The target was a TfoX/Sxy family protein from Xanthomonadales, possibly a single domain of it. Its binding site was a patch of loops and strands with several aromatic side chains, bordered by arginine and lysine. The binder was a 117-residue nanobody.

Target sequence: MTQGRASKTNLASEYVAYIADQLSAHREVQVKRFFGGVALLANNIQFAIIMKDTLYFCVHPDNRQHYLDRGMGPFTYQTAKGTVSVQRYYEVPADILEDSEILASWMDIAMVDARQ

Starting nanobody: QVQLVESGGGLVQSGDSLRLSCTASGRDAGGVLMGWYRQAPGKRRELVADIVSDTYPNYADSVKGRFTISRDNTKDTVYLQMNSLKPEDTAVYYCNAYNLESQRSYWGKGTQVTVSS

The two are predicted to dock like this:
């Protein structure tokens, strides 16, 4: 049941394990190393990343307001030229993580958005 | 469009250190995630290390504790400090950059590292 989740180095994070478990109740999720964090895939589609114990879903511009209305922002990181703001990935609100039915709905939307 | 230039390779003895650098340039260079891959003769290309910023690097198990990836916040440059080199580290080392927004990957031409016993 959970053997594949526990076998990778980055899967030892309590947060990563928690998120992967929550999402796997809805769809099978693959976890891969991704630039200092992890990427989450379903059906070979990268729909999410986890960076510094924060979950971000892939977001098409048409669905961006959905995140903005809840006060969520894009994934950001520092470079030589300042802060980069990645508009393709937005933080998933904590209250969504605690509601499995709503989380599943947001995950499905993110999978569609990732394909576009 | 991102161009990557690696430097710092060479021939060294087992136990020596080398420091590789990779500088990104071009229109989209400021926003890329960066890392290092290597390819030994007859083997497939493998991840060595990658990094988002200067905070959370990833390393292949075979180099953990010996190699350190870092990023210079004042330049678009990443470094790979390779300590305690072994003959099995001999490979062409490739810089990789990934733009999260466009989902595009870019590769350097590679720099040869040769470790003799």

All structures and binding outcomes here were computed, and none was measured. Residues are numbered sequentially along each chain, not by an antibody scheme. Each design made one or two replacements in the template, meaning the best nanobody so far, and was compared with it.

The first design made the replacement G31R in CDR1, where the glycine's backbone hydrogen-bonded to target Y77. With this change, the binder was predicted to bind about equally well. Arginine kept the bond, and binder N58 gained one to the backbone of target G37. A backbone contact can survive a change of side chain, which probably explains the tolerance. The template stayed as it was.

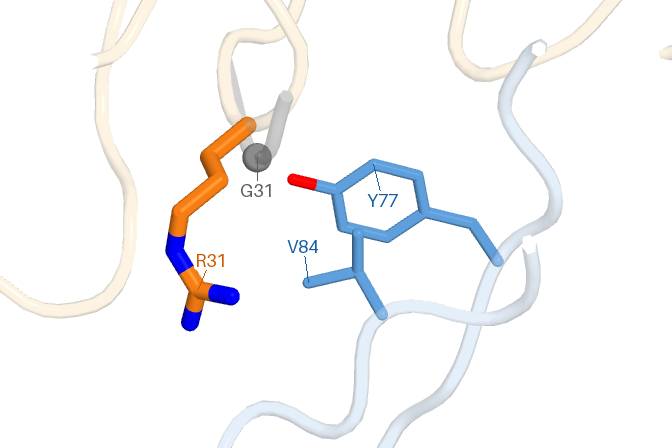
G31R beside target Y77 and V84, with the old side chain in gray, the new one in orange and target residues in blue. In every panel, a dashed line is a polar contact in that particular model; the text goes by what most predictions agree on, which may be fewer bonds.

Q103R changed a CDR3 glutamine that lay against target R88 and hydrogen-bonded to it. Once it was made, the binder was expected to grip far more loosely than the template. The model could not place this design reliably. A plausible reason is that arginine cannot accept a hydrogen bond as glutamine does, and would face another positive charge.

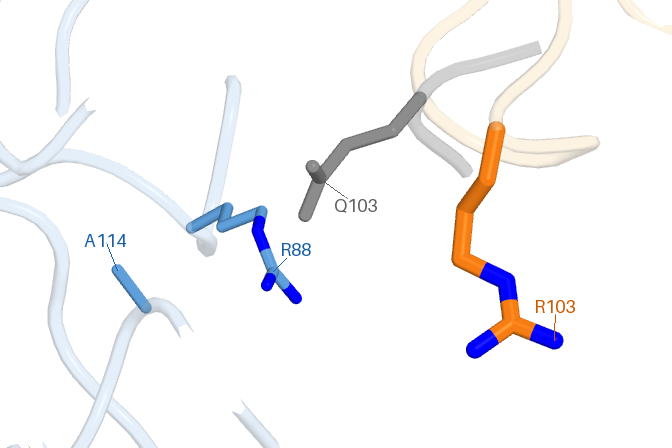
Q103R laid onto the earlier design's pose, with target R88 and A114.

G35I added a branched side chain at the end of CDR1, where glycine only grazed target F35. According to the structural model, it greatly decreased binding. No dependable pose emerged, but the missing side chain of glycine may have been what left room for the target's ring.

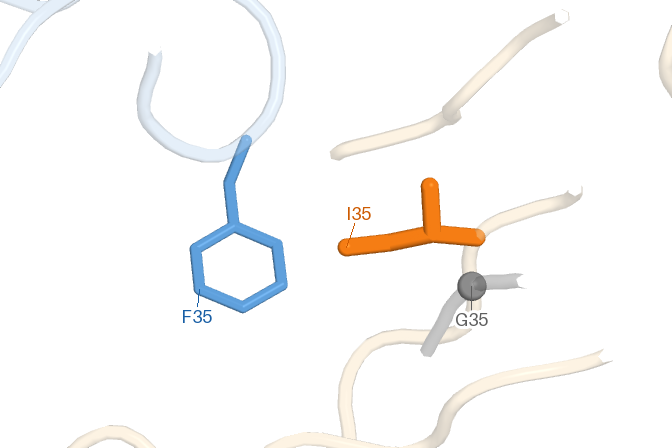
G35I next to target F35.

The next design combined G30Y and L100T. In CDR1, G30 had no lasting target contact, while L100 in CDR3 nestled among target F34, F75, V86 and Y89. From what the model said, the pair likely diminished binding. The pose was uncertain. A small, polar threonine may fill that greasy pocket poorly, though the tyrosine could also have been responsible.

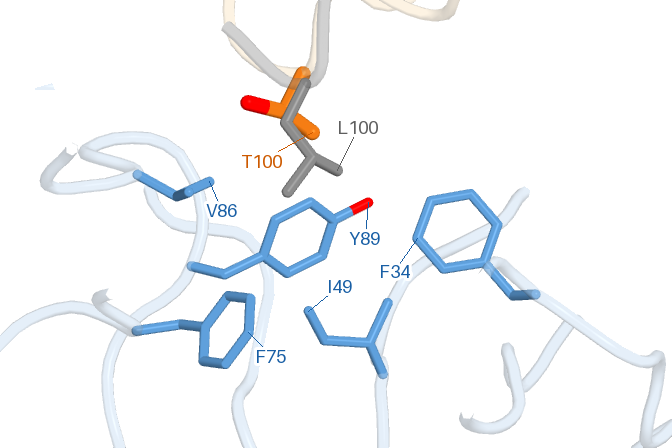
L100T among target F34, I49, F75, V86 and Y89.

L33I rearranged a CDR1 leucine that rested on target F35 and Y77. With isoleucine there, the binder was predicted to bind worse, and its position on the target was unclear. Isoleucine branches closer to the backbone, so it may have crowded a tight spot.

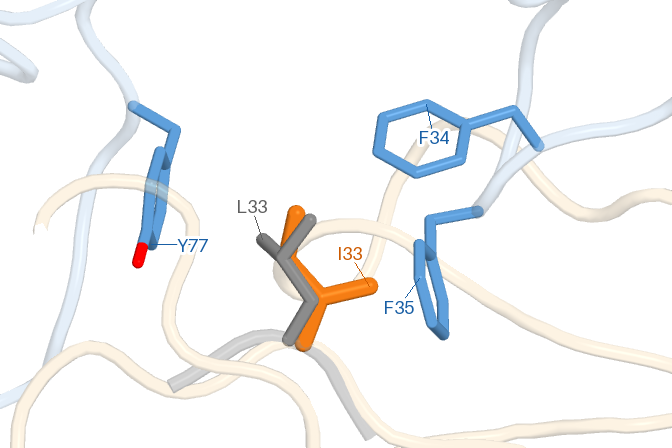
L33I near target F34, F35 and Y77.

L100F then changed the CDR3 leucine alone, in its pocket of target F34, F75, V86 and Y89. The modelled grip was looser than the template's. Again the model settled on no trustworthy arrangement. Phenylalanine is also hydrophobic, so the pocket seemed to care about size and shape as well.

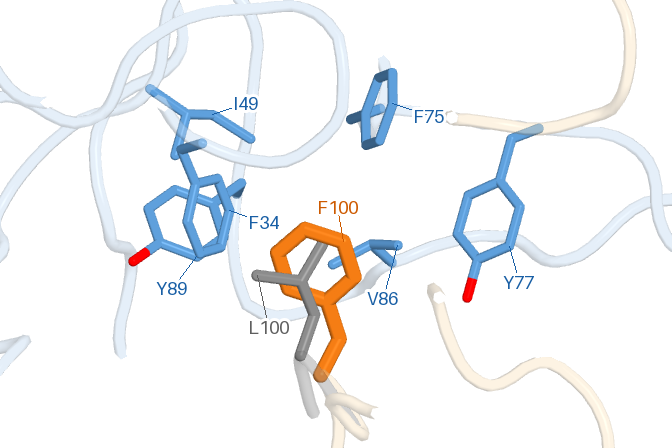
L100F among target F34, I49, F75, Y77, V86 and Y89.

L33F put a ring in place of the leucine that touched target F35 and Y77. According to the structural model, this decreased binding. Without a reliable pose the cause was uncertain, although crowding would fit both this result and the isoleucine one.

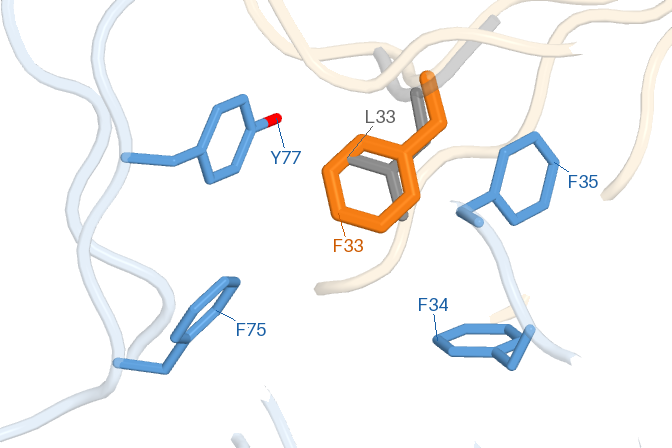
L33F near target F34, F35, F75 and Y77.

S53T and P57I came together in CDR2, where the serine brushed target Q78 and the proline brushed target G36. The model suggested that they enhanced binding by a large margin, and this design became the template. T53 now lay against target Y77, while I57 still hardly reached the target. Elsewhere, binder Y56 picked up target M51 and F75, and binder N58 hydrogen-bonded to the backbone of target G37. Threonine's extra methyl group may have suited the aromatic ring, and removing proline may have let the loop settle, but neither replacement was tested alone.

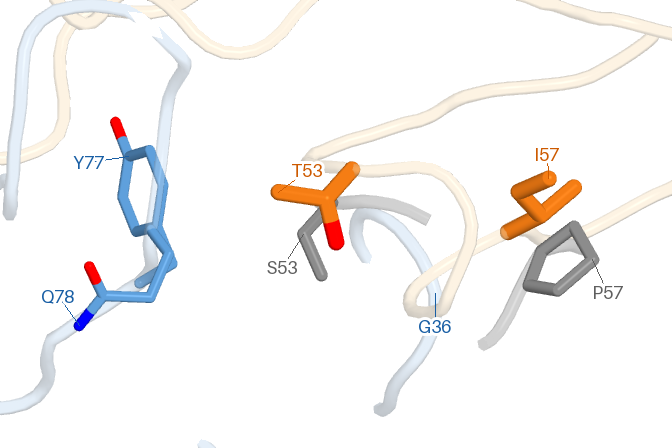
S53T and P57I with target G36, Y77 and Q78.

I57R replaced the new isoleucine, whose contact with target G36 was marginal. With arginine, the binder was predicted to bind worse. That contact stayed marginal, and binder T55 gained packing against target K52. The contacts did not explain the decline, though extra positive charge may be unwelcome near the target's basic residues.

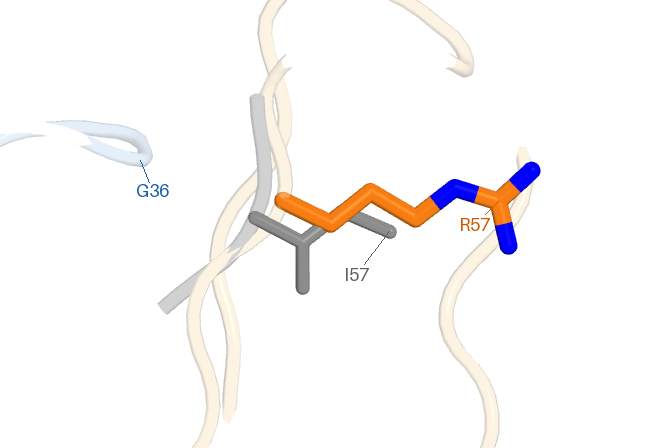
I57R beside target G36.

G31L was paired with I57H, altering the glycine whose backbone bonded to target Y77 and the isoleucine that skimmed target G36. Once both were made, the expected grip was far looser than the template's. L31 lost the hydrogen bond and only grazed target Y77, while H57 stayed at the fringe. Either replacement might have disturbed its loop, and their effects could not be separated.

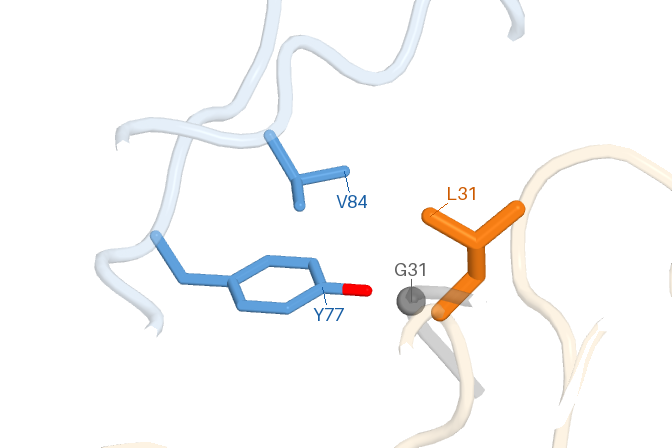
G31L near target Y77 and V84.

Another design joined G31L with E101R. Binder G31 had its backbone bond to target Y77, while E101 in CDR3 lay along target V86 and Q87 and hydrogen-bonded to the backbone of Q87 and R88. According to the structural model, the pair sharply decreased binding. L31 made no consistent contact, R101 scarcely touched target R88, and binder L100 lost target F75 and Y89. Reversing the charge and giving up glutamate's hydrogen bonds could have unseated CDR3, but G31L may have contributed too.

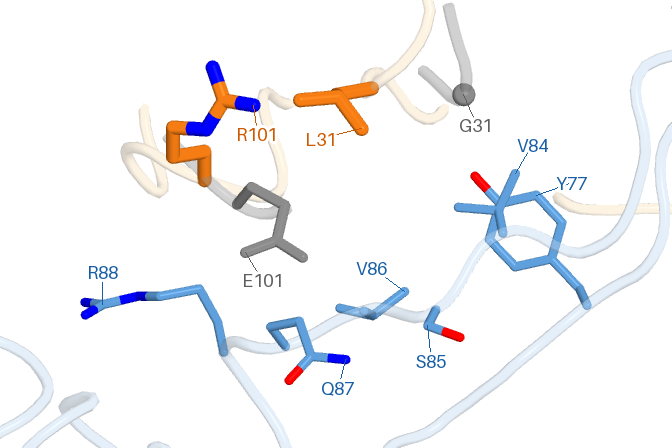
E101R and G31L with target Y77, V84, S85, V86, Q87 and R88.

Y59P changed a tyrosine at the end of CDR2 that made only slight contact with target R33. From what the model said, it likely diminished binding a great deal. Proline touched just as lightly, but framework L47 lost its packing on target R33, and binder N58 lost its bond to target G37. Proline restricts the backbone and has no amide hydrogen, so it probably distorted the strand supporting these contacts.

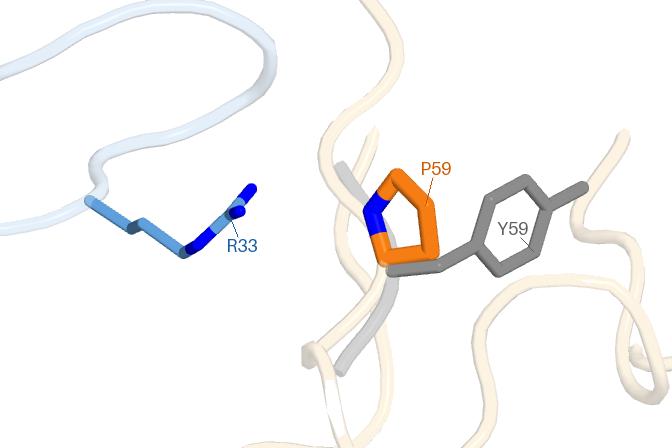
Y59P beside target R33.

L33F was tried again on the current template, where the leucine still rested on target F35 and Y77. The binder was predicted to bind worse. This time the ring could be seen touching target F34, F35 and Y77, and binder Q103 gained a hydrogen bond to target Y89, but binder N58 lost its bond to target G37. The added bulk may have shifted the nanobody, making new contacts at the expense of the overall fit.

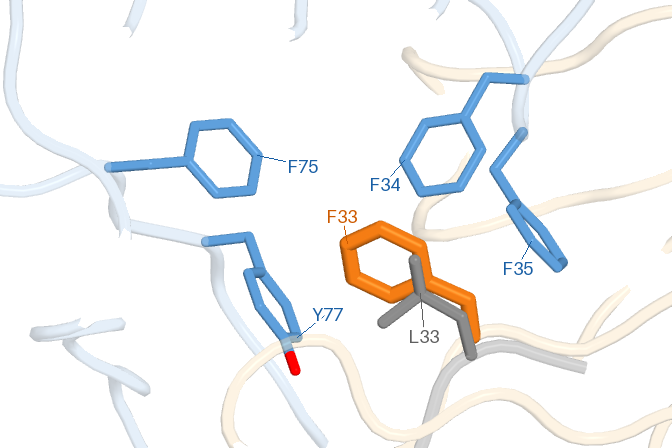
L33F on the updated template, with target F34, F35, F75 and Y77.

V52L lengthened a CDR2 valine that sat against target F35 and Y77. Once it was made, the modelled grip was tighter, and this design became the template. L52 packed against target F75 and Y77, and binder Y56 gained contact with target G36. The longer side chain probably reached further into the aromatic cluster. Binder G31 lost its bond to target Y77, which suggested that this bond was dispensable.

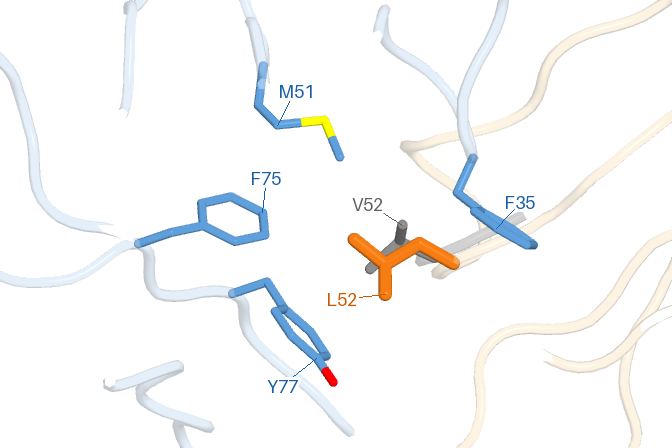
V52L among target F35, M51, F75 and Y77.

Y56W enlarged a CDR2 tyrosine that lay across target G36, M51, K52 and F75. According to the structural model, it decreased binding. Tryptophan kept all of these but F75. Although binder L52 gained target F35, binder T53 came off target Y77, and the hydrogen bonds from binder T55 to target K52 and from binder Q103 to target R88 disappeared. The larger ring seemed to nudge other residues out of place.

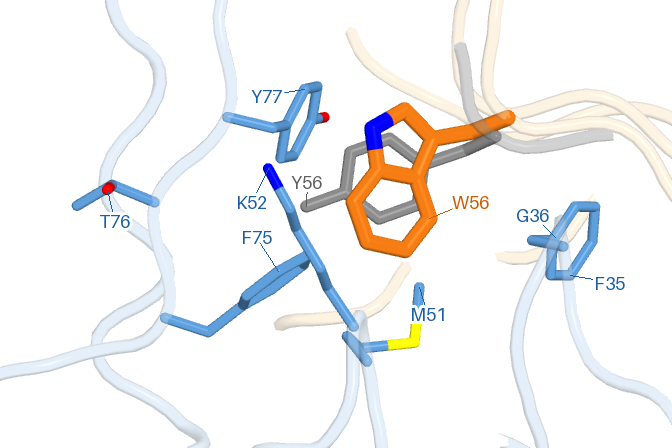
Y56W with target F35, G36, M51, K52, F75, T76 and Y77.

L33G removed the side chain of the CDR1 leucine, which by now packed only against target F35. The model indicated that this likely enhanced binding, and the design became the template. Glycine hardly touched that ring, and binder E101 gained packing on target R88. There were apparent costs: binder D50 and Y56 lost their hydrogen bond and packing, respectively, with target G36, binder L100 lost target Y89, and framework K64 came near the like-charged target R33. These contacts did not account for the gain. Relief of crowding, perhaps more pressing after V52L, would fit all the replacements tried at this position.

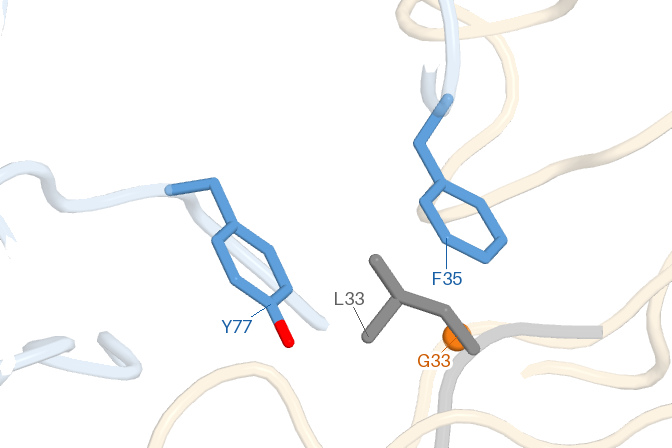
L33G near target F35 and Y77.

M34F replaced a CDR1 methionine that just brushed target F35. With this change, the binder was predicted to bind about equally well, and the template was kept. Phenylalanine made equally little contact, probably because this position usually points into the nanobody's core.

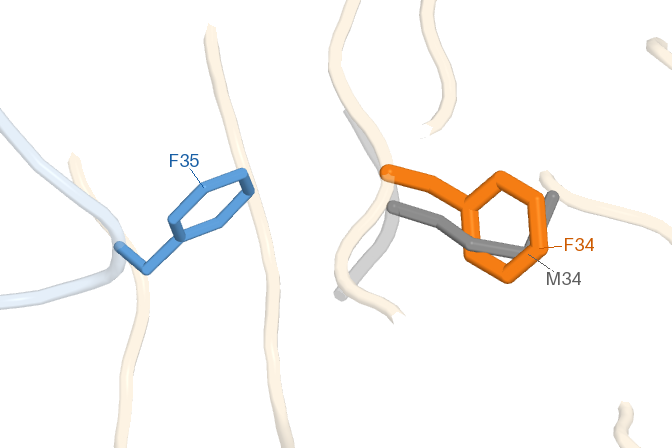
M34F near target F35.

Y98T and L100D were made together in CDR3. The tyrosine had packed against target F34 and F35, and the leucine against target F34, F75 and V86. Once both were replaced, the binder was expected to grip far more loosely than the template. T98 kept only target F35, and D100 only target V86. Hydrogen bonds from binder T55 to target K52 and from binder E101 to the backbone of target R88 were also lost. Removing a ring and putting a charge in a hydrophobic pocket could each have been costly.

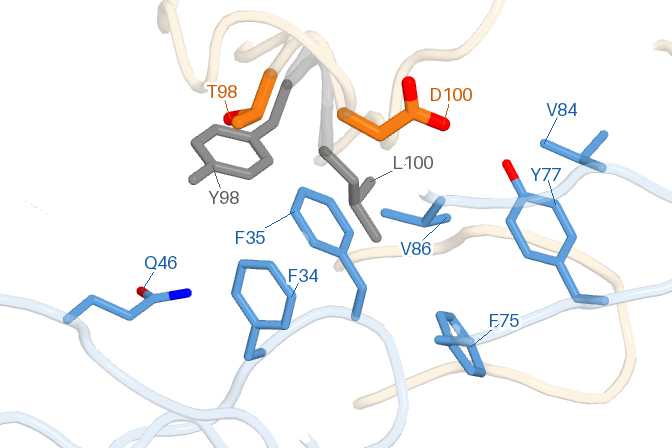
Y98T and L100D with target F34, F35, Q46, F75, Y77, V84 and V86.

The best design overall carried L33G, V52L, S53T and P57I. It was predicted to bind far better than the starting nanobody, with a confidently modelled interface.

Final nanobody: QVQLVESGGGLVQSGDSLRLSCTASGRDAGGVGMGWYRQAPGKRRELVADILTDTYINYADSVKGRFTISRDNTKDTVYLQMNSLKPEDTAVYYCNAYNLESQRSYWGKGTQVTVSS

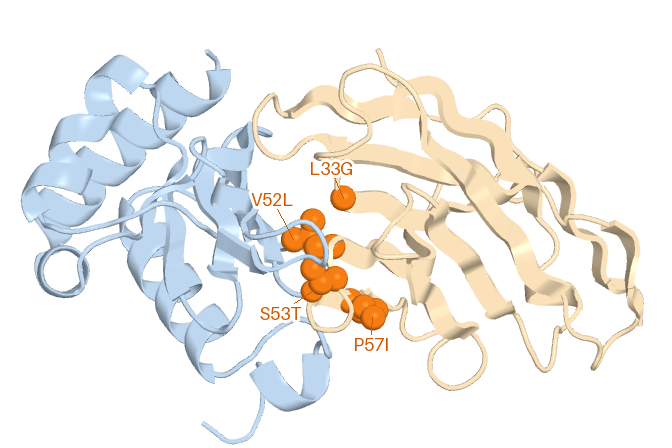
The whole final complex, with the target in pale blue, the binder in pale orange and side chains that differ from the start as orange spheres.

The predictions favored closely fitting hydrophobic contact with the target's aromatic cluster of F34, F35, F75 and Y77. Binder L52, Y56, Y98 and L100 supplied it, with T53 against target Y77 and the nearby I57 having arrived as a pair. Size mattered: leucine did better than valine at binder position 52 and better than phenylalanine at 100, tyrosine did better than tryptophan at 56, and glycine was preferred at both 33 and 35.

Around that cluster, the favored design offered acidic or neutral polar partners. Binder E101 and Q103 held the target's Q87–R88 segment, D50 and N58 bonded to the backbone of its F35–G37 loop, and T55 met target K52. Framework D61 formed a salt bridge with target R33, which also touched binder L47 and the backbone of binder Y59. The predictions argued against arginine at binder positions 57 and 103, proline at 59 and added bulk at 33 or 35. On the weaker evidence of paired replacements, they also discouraged arginine at 101, leucine at 31 and small polar residues at 98 or 100.